# Tuning an antibody against a DUF465 domain-containing protein

The target was a DUF465 domain-containing protein.

Target sequence: MFHEFRDEISVLKASNPHFDKIFEQHNQLDDDIKTAEQQNASDAEINQMKKQKLKLKDEIHAMIMEYKEQQKPKHV

Starting antibody Fv: VH: EVQLVQSGAEVKKPGESLKISCKGSGYSDSPIVVGWVRQMPGKGLEWMGLIDIEKSLIEYSPSFQGQVTISADKSITTAYLQWSSLKASDTAMYYCARRLSIYHPQIDSWGQGTLVTVSS VL: DIVMTQTPLSSPVTLGQPASISCRSSQSVEDFTDDEDLSWLQQRPGQPPRLLIYEANSRASGVPDRFSGSGAGTDFTLKISRVEAEDVGVYYCMQNVERRPTFGGGTKVEIK

Here is the predicted structure of the unmutated complex.
Amino acid sequence: MFHEFRDEISVLKASNPHFDKIFEQHNQLDDDIKTAEQQNASDAEINQMKKQKLKLKDEIHAMIMEYKEQQKPKHV
Amino acid sequence: EVQLVQSGAEVKKPGESLKISCKGSGYSDSPIVVGWVRQMPGKGLEWMGLIDIEKSLIEYSPSFQGQVTISADKSITTAYLQWSSLKASDTAMYYCARRLSIYHPQIDSWGQGTLVTVSS
Amino acid sequence: DIVMTQTPLSSPVTLGQPASISCRSSQSVEDFTDDEDLSWLQQRPGQPPRLLIYEANSRASGVPDRFSGSGAGTDFTLKISRVEAEDVGVYYCMQNVERRPTFGGGTKVEIK
């Protein structure tokens, strides 16, 4: 779970439809990987899914960091 | 498939400069983040620093800050590690490593290594 | 920095027998998604390091299933169920929860 950034995620899910979509895609893919492992899917298939999860994870993290930067005072 | 090819072994004297390279191929749809790792003879692995080639973002481990220069040429997808004045203690194997992502720093590829020998 | 401590320093093993390598981190290696950002590398004699295990327990592509990783938080284990001659080398754990990874000191696996 994304507990470290829970407040930021809550705001972004409510205010940014693209973030909400990407966040749900990450969570669905995480579940899909667990299901594929339980069903003995091929290593190649699982590795491809894990690479896709990493791309989503990077995008989520970048959006969180951008939001946090926008919240910083930038004046005198 | 990502492949990292490093420049050949070097034999140098103390005080000489040196620039070694790590050329990547097979990059298709990922950020190009290359790290450098030192392995002194008979010792373990030490992280030296990285460069995000797209953003020209460079980060050094504290013990290597000011000791080496990391750079890149995006047009040929090549990262560099450079010394302005080599010391005998720089004798080591140097690896480049490609990271899969910026924020999840999993390493998925390693270069073959460049042996640098510095002796008088 | 997160300090990674490996034991044993050397693990001589009879061919076909299991091997177990321990790695302890000075602080949690969980990332913001609760994944354990702990990797295991293999370095065969005269070769570069190679990724074996990522996220504590996921085998990298092409890694035989005799290699397995386990653990959480600060305590991690790499197991080789039946050591083969090609498994000789030095094994490193590495945290990659921070942008600057750190390595364990290495464990030499050899056939006795």

Every structure and every effect on binding described here came from a computational prediction, not from a measurement.

## The light chain's first loop

The first candidate carried light D31Y, in CDR-L1, with residues numbered sequentially along each chain. The starting design had no reliable placement on the target, so we could not say what this aspartate touched. Computed binding went down. The tyrosine version could not be placed reliably either, leaving no contacts to explain the result. The starting design remained the reference, meaning the best design so far, on which each new candidate was built.

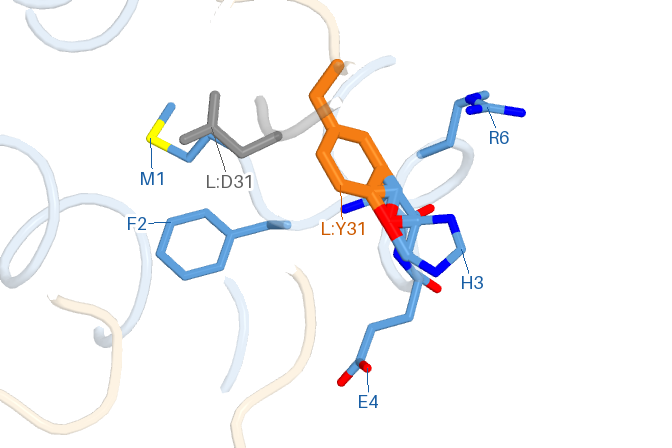
Light D31Y near target M1, F2, H3, E4 and R6, with the old binder laid onto the new pose, the old side chain in gray, the new one in orange and target residues in blue. Throughout, dashed lines are the polar contacts of just the one model drawn; the description keeps to bonds found in a majority of the models.

Light D31G took the same aspartate, its partners still unknown, and removed the side chain altogether. This candidate was also predicted to bind worse, and its pose remained uncertain. Since neither a large ring nor a bare backbone could stand in for aspartate, the negative charge may have been what mattered.

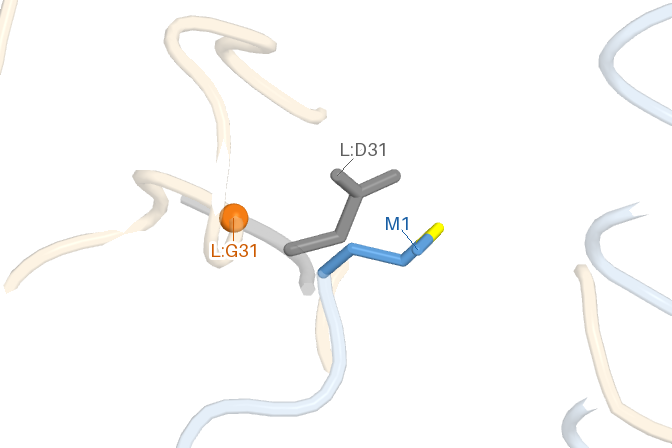
Light D31G near target M1, with the old binder laid onto the new pose.

Three positions along, light D34G replaced another aspartate with no assignable contacts. It was predicted to bind far better and became the reference. The antibody now had a credible pose, yet the glycine only grazed target M1, so direct contact hardly explained the gain. Perhaps glycine let the loop take a more suitable shape, or relieved crowding of negative charges in this very acidic stretch.

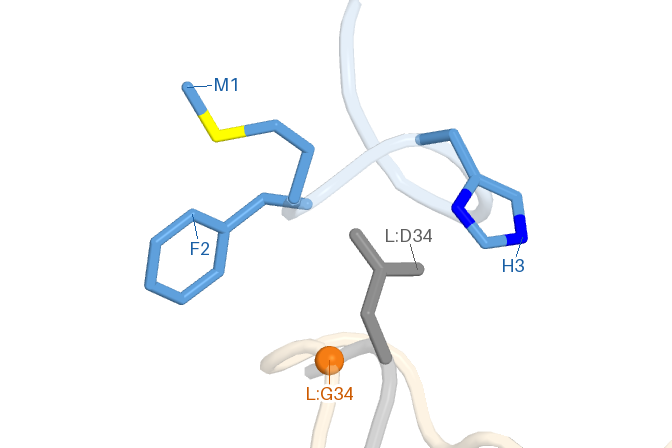
Light D34G with target M1, F2 and H3.

Next came light E30V/R99L, exchanging two charged residues for hydrophobic ones. Light E30 had only brushed target M1, and light R99, in CDR-L3, had no lasting contact with the target. The pair was expected to reduce affinity and was dropped. Neither new side chain found a steady partner, while light E55 lost its salt bridge to target K50. The cost may therefore have been indirect, and it could not be assigned to either change alone.

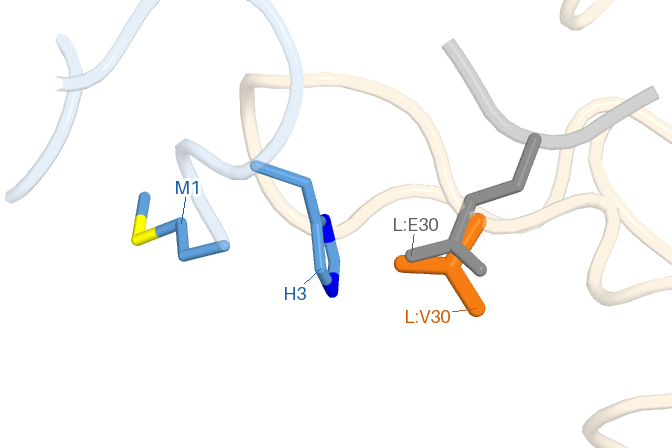
Light E30V with target M1 and H3.

## The heavy chain's third loop and the target helix

Let us turn to CDR-H3 and heavy R99L/H104F. Heavy R99 had made no consistent target contact, whereas heavy H104 lay against target L54, K57, D58 and H61, along one face of a helix. Computed binding rose sharply, and both changes joined light D34G in the new reference.

Heavy L99 had no steady contact either, and heavy F104 rested on target K57 and H61. Elsewhere, heavy L100 now packed against target K51, heavy Q106 against target L54, and light D31 against target K57. Phenylalanine plausibly suited a surface formed by a lysine's hydrocarbon stem and a histidine ring, and shedding an arginine may have eased the approach to a lysine-rich helix. The two contributions could not be separated.

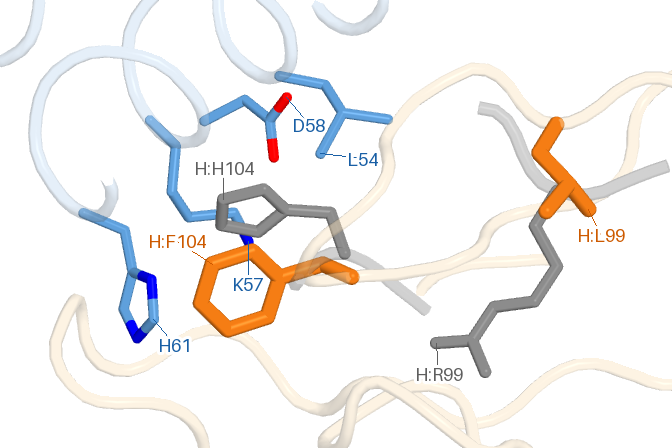
Heavy R99L/H104F with target L54, K57, D58 and H61.

Heavy D108L put a leucine in place of an aspartate that formed a salt bridge with target K51. This was predicted to destabilize the complex severely. The leucine made no lasting target contact, and the pose shifted. Heavy S101 came off target L54, and heavy Y103 lost both its packing and its backbone hydrogen bond with target D58, although light E55 gained a salt bridge to target K53. The original charge pair probably helped hold the whole loop in register, and the reference kept it.

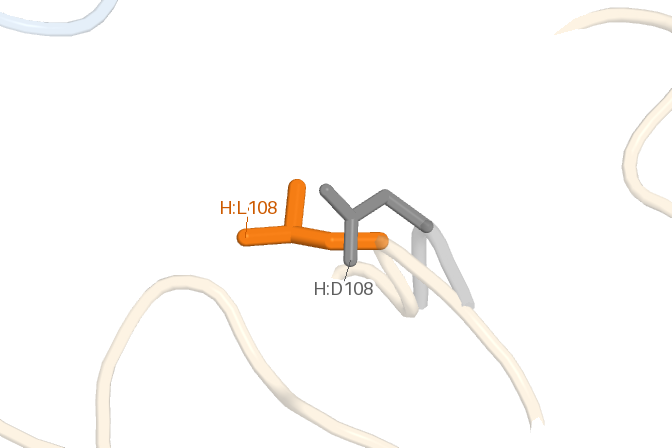
Heavy D108L, with the old binder laid onto the new pose and no target residue near enough to draw.

In the middle of the loop, heavy S101G/Y103K altered two partners of target D58. The serine had hydrogen-bonded to it while touching target L54. The tyrosine had made a backbone hydrogen bond to it and lay across target D58, H61 and A62. The candidate was predicted to bind far worse. Glycine held no steady contact, lysine merely skimmed target D58 and H61, and light Y54 lost its hold on target N47. Much of the loop's fit against the helix seemed to have gone, though this pair alone could not tell us which change was responsible.

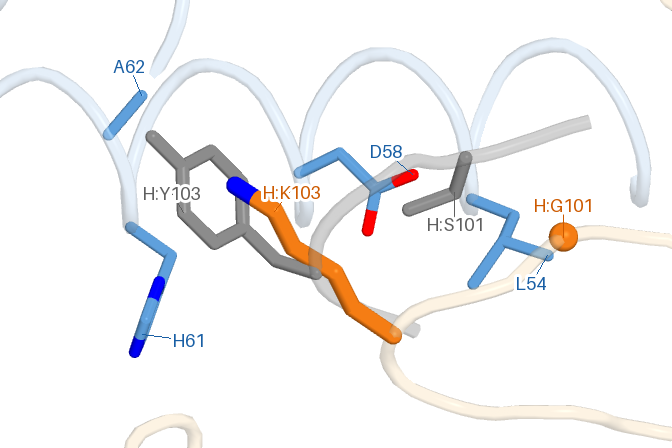
Heavy S101G/Y103K with target L54, D58, H61 and A62.

Heavy S101G then appeared on its own, replacing that same serine beside target L54 and D58. It was expected to reduce affinity, though less drastically than the pair. Glycine scarcely reached target D58, and the surrounding contacts rearranged. Heavy F104 gained a backbone hydrogen bond to target D58, but heavy R98 came near the similarly charged target K55, and light E55 lost its salt bridge to target K50. The serine's hydroxyl was likely useful, and the comparison suggested that lysine at heavy 103 had done additional harm.

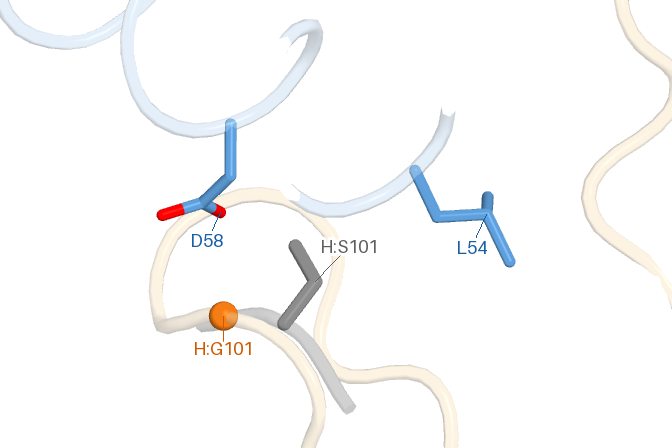
Heavy S101G with target L54 and D58.

What about a larger polar residue? Heavy S101H placed a ring where the serine had met target L54 and D58. Computed binding fell steeply. Histidine still hydrogen-bonded to target D58 and packed against it, but the pose moved, pulling heavy L100 from target K51 and heavy Y103 from target D58. Light E55 also ended up near another acid, target D30. The hydrogen bond was apparently not enough when the side chain making it was too bulky for the space.

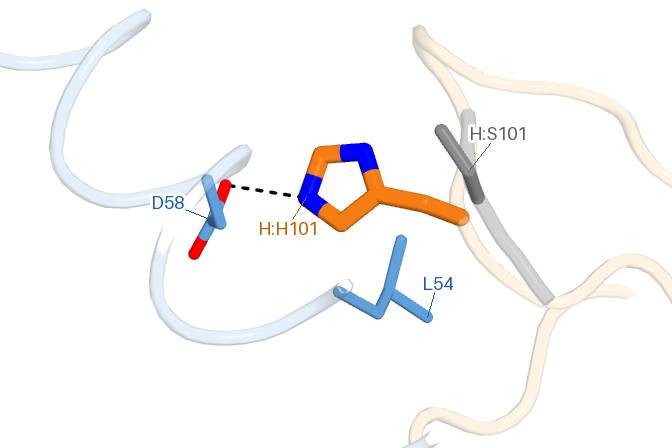
Heavy S101H with target L54 and D58, the old binder laid onto the new pose.

With the reference unchanged, the next candidate was heavy I102L/F104S. The isoleucine had just grazed target D58, while the phenylalanine covered target K57 and H61. Together the changes were predicted to be highly damaging. Leucine made a backbone hydrogen bond to target D58, but serine had only glancing contact with target L54, K57 and D58. The pose shifted, and light T33 and light Y54 lost their packing on target F2 and N47, respectively. Removing the aromatic surface was a plausible cause, though the leucine may have contributed.

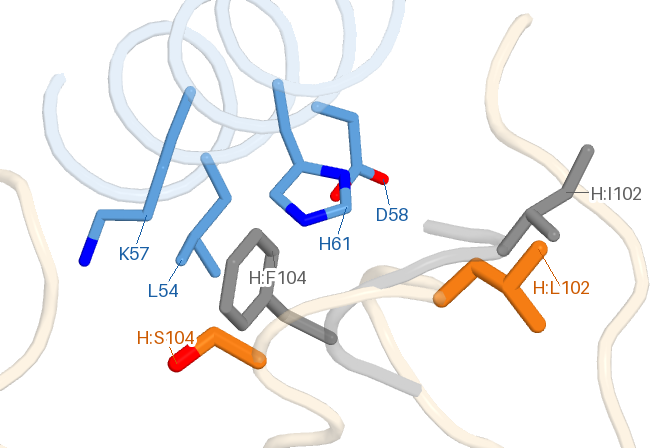
Heavy I102L/F104S with target L54, K57, D58 and H61.

Heavy S101R returned to the serine that touched target L54 and hydrogen-bonded to target D58, this time introducing a positive charge. The candidate was predicted to bind much worse. Arginine did form a salt bridge with target D58 and packed against both residues. However, heavy L100 lost target K51 and L54, and heavy Y103 lost its backbone hydrogen bond. Taken together, glycine, histidine and arginine suggested that this position needed a side chain able to hydrogen-bond yet small enough to leave its neighbors seated.

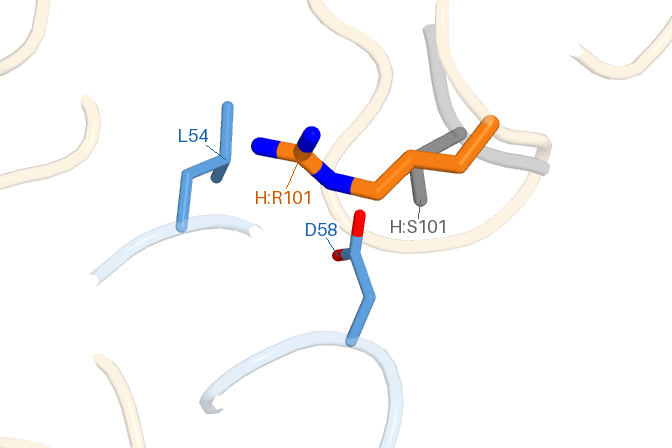
Heavy S101R with target L54 and D58, the old binder laid onto the new pose.

## Both chains along the target's lysines

Heavy F104R came together with light S58E, in CDR-L2. The phenylalanine had rested on target K57 and H61, and the serine had hydrogen-bonded to target K50. This combination was expected to reduce affinity greatly. Arginine formed a salt bridge with target E4 and a hydrogen bond with target H61, while glutamate paired with target K50 but also approached the acidic target E37. Meanwhile, light D37 lost its salt bridge to target K57, and packing was lost at target F2 and K51. The new charge pairs apparently did not repay what was disturbed, and neither change was kept.

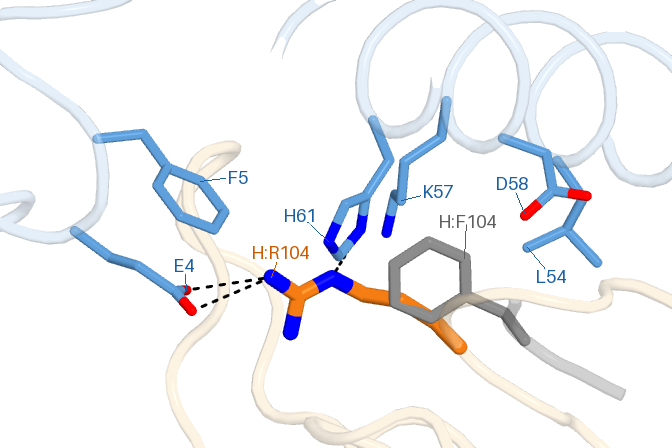
Heavy F104R with target E4, F5, L54, K57, D58 and H61.

Another candidate combined heavy Y103P with light D37E. The tyrosine had spanned target D58, H61 and A62, with its backbone hydrogen bond to the first of these, and the aspartate had paired with target K57. The changes were predicted to be tolerated, with computed binding about level, so the reference stayed as it was. Glutamate preserved the salt bridge. Proline still lay against target D58 and H61, though without the hydrogen bond or the contact with target A62. Packing may thus have mattered more than that bond at heavy 103, unless one change masked the cost of the other.

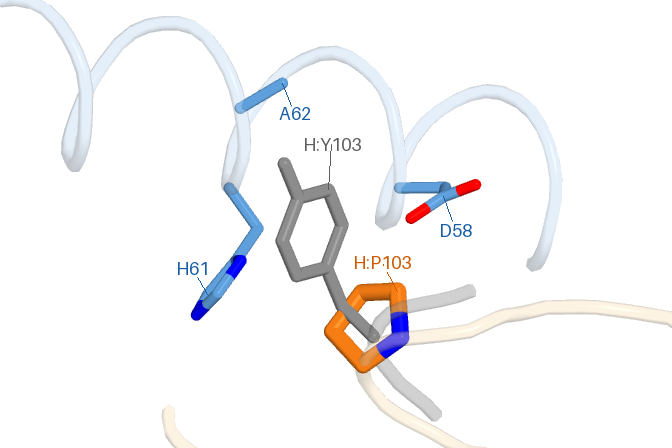
Heavy Y103P with target D58, H61 and A62.

## The patch beside the target's N-terminus

Back in CDR-L1, light F32S replaced a ring that sat among target F2, F5, K57, I60 and H61. Computed binding dropped a long way. Serine retained only target F2, through packing and a hydrogen bond between the two backbones. A small polar residue probably could not fill this largely hydrophobic patch, where the target's N-terminal loop met its helix.

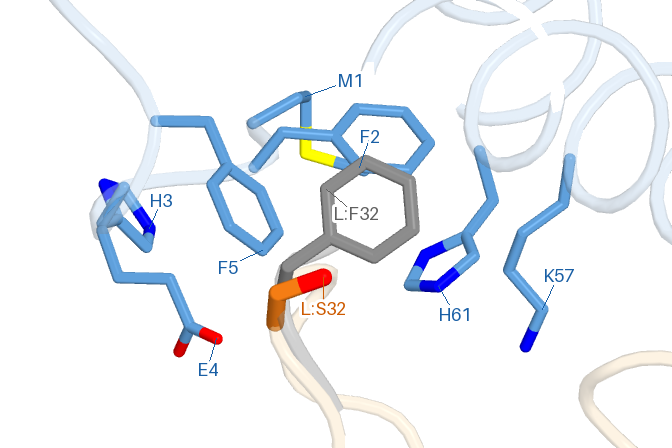
Light F32S with target M1, F2, H3, E4, F5, K57 and H61.

Light F32L put an aliphatic side chain in place of the same ring between the target's N-terminus and helix. It too was predicted to destabilize the complex strongly. Leucine touched target F2 and F5 and made the same backbone hydrogen bond, but no longer packed against target K57, I60 or H61. Hydrophobic character alone seemed insufficient. Both results pointed to the reach and flat face of phenylalanine, which remained in the reference.

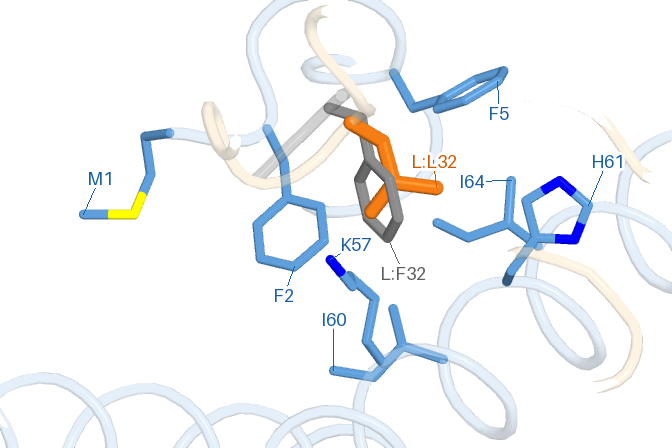
Light F32L with target M1, F2, F5, K57, I60, H61 and I64.

## Around target K50 and K51

Heavy L100R and light E55K introduced a positive charge on each chain. The leucine had lain against target K51 and L54, and the glutamate had both packed against target K50 and formed a salt bridge with it. The candidate was predicted to bind far worse and was set aside. It could no longer be placed with confidence, so there were no new contacts to inspect. Repulsion from the target's lysines was a reasonable guess, with each change's share unknown.

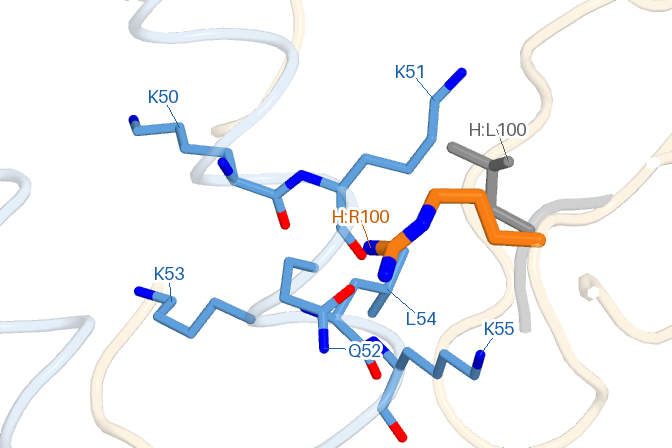
Heavy L100R with target K50, K51, Q52, K53, L54 and K55, the variant laid onto the earlier design's pose.

## The interface as a whole

The best design overall carried light D34G and heavy R99L/H104F. It was predicted to bind far better than the start, with a confidently modelled interface.

Its sequence was: VH: EVQLVQSGAEVKKPGESLKISCKGSGYSDSPIVVGWVRQMPGKGLEWMGLIDIEKSLIEYSPSFQGQVTISADKSITTAYLQWSSLKASDTAMYYCARLLSIYFPQIDSWGQGTLVTVSS VL: DIVMTQTPLSSPVTLGQPASISCRSSQSVEDFTGDEDLSWLQQRPGQPPRLLIYEANSRASGVPDRFSGSGAGTDFTLKISRVEAEDVGVYYCMQNVERRPTFGGGTKVEIK

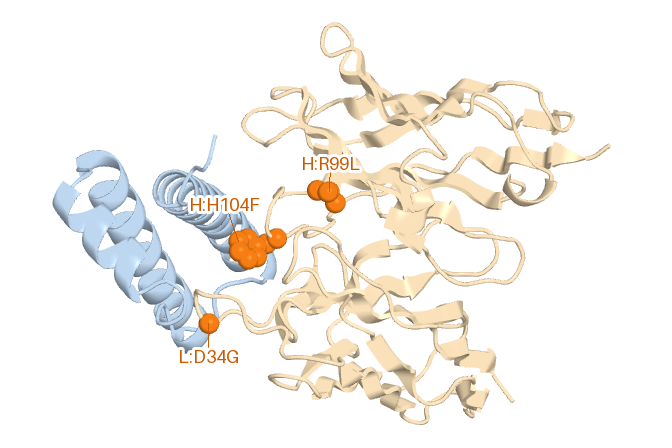
The whole final complex, with the target in pale blue, the binder in pale orange and the side chains that differ from the start as orange spheres.

So what did this target want from a binder? The predictions favored acidic side chains facing its lysines: heavy D108 at target K51, light E55 at target K50, and light D31, D35 and D37 around target K57, with light D35 also reaching target K53. At the edge, light Y54, S58 and R59 supplied polar contacts to target N47, K50 and D43, respectively.

Among those charges, the predictions favored closely fitting nonpolar surfaces. The clearest case was the aromatic light F32, linking target F2 and F5 to the helix. Heavy F104 on target K57 and H61, and heavy L100 on target K51 and L54, fitted the same pattern, though they were only changed in pairs. Heavy 101 did best as a small hydrogen-bonding serine and light 34 as glycine, while heavy 103 appeared to allow some freedom provided it still packed against the helix.

The predictions disfavored adding positive charge near the lysines, removing the acids paired with them, shrinking the phenylalanines and enlarging heavy 101. A new salt bridge was no assurance of better computed binding when it came at the expense of the packing around it.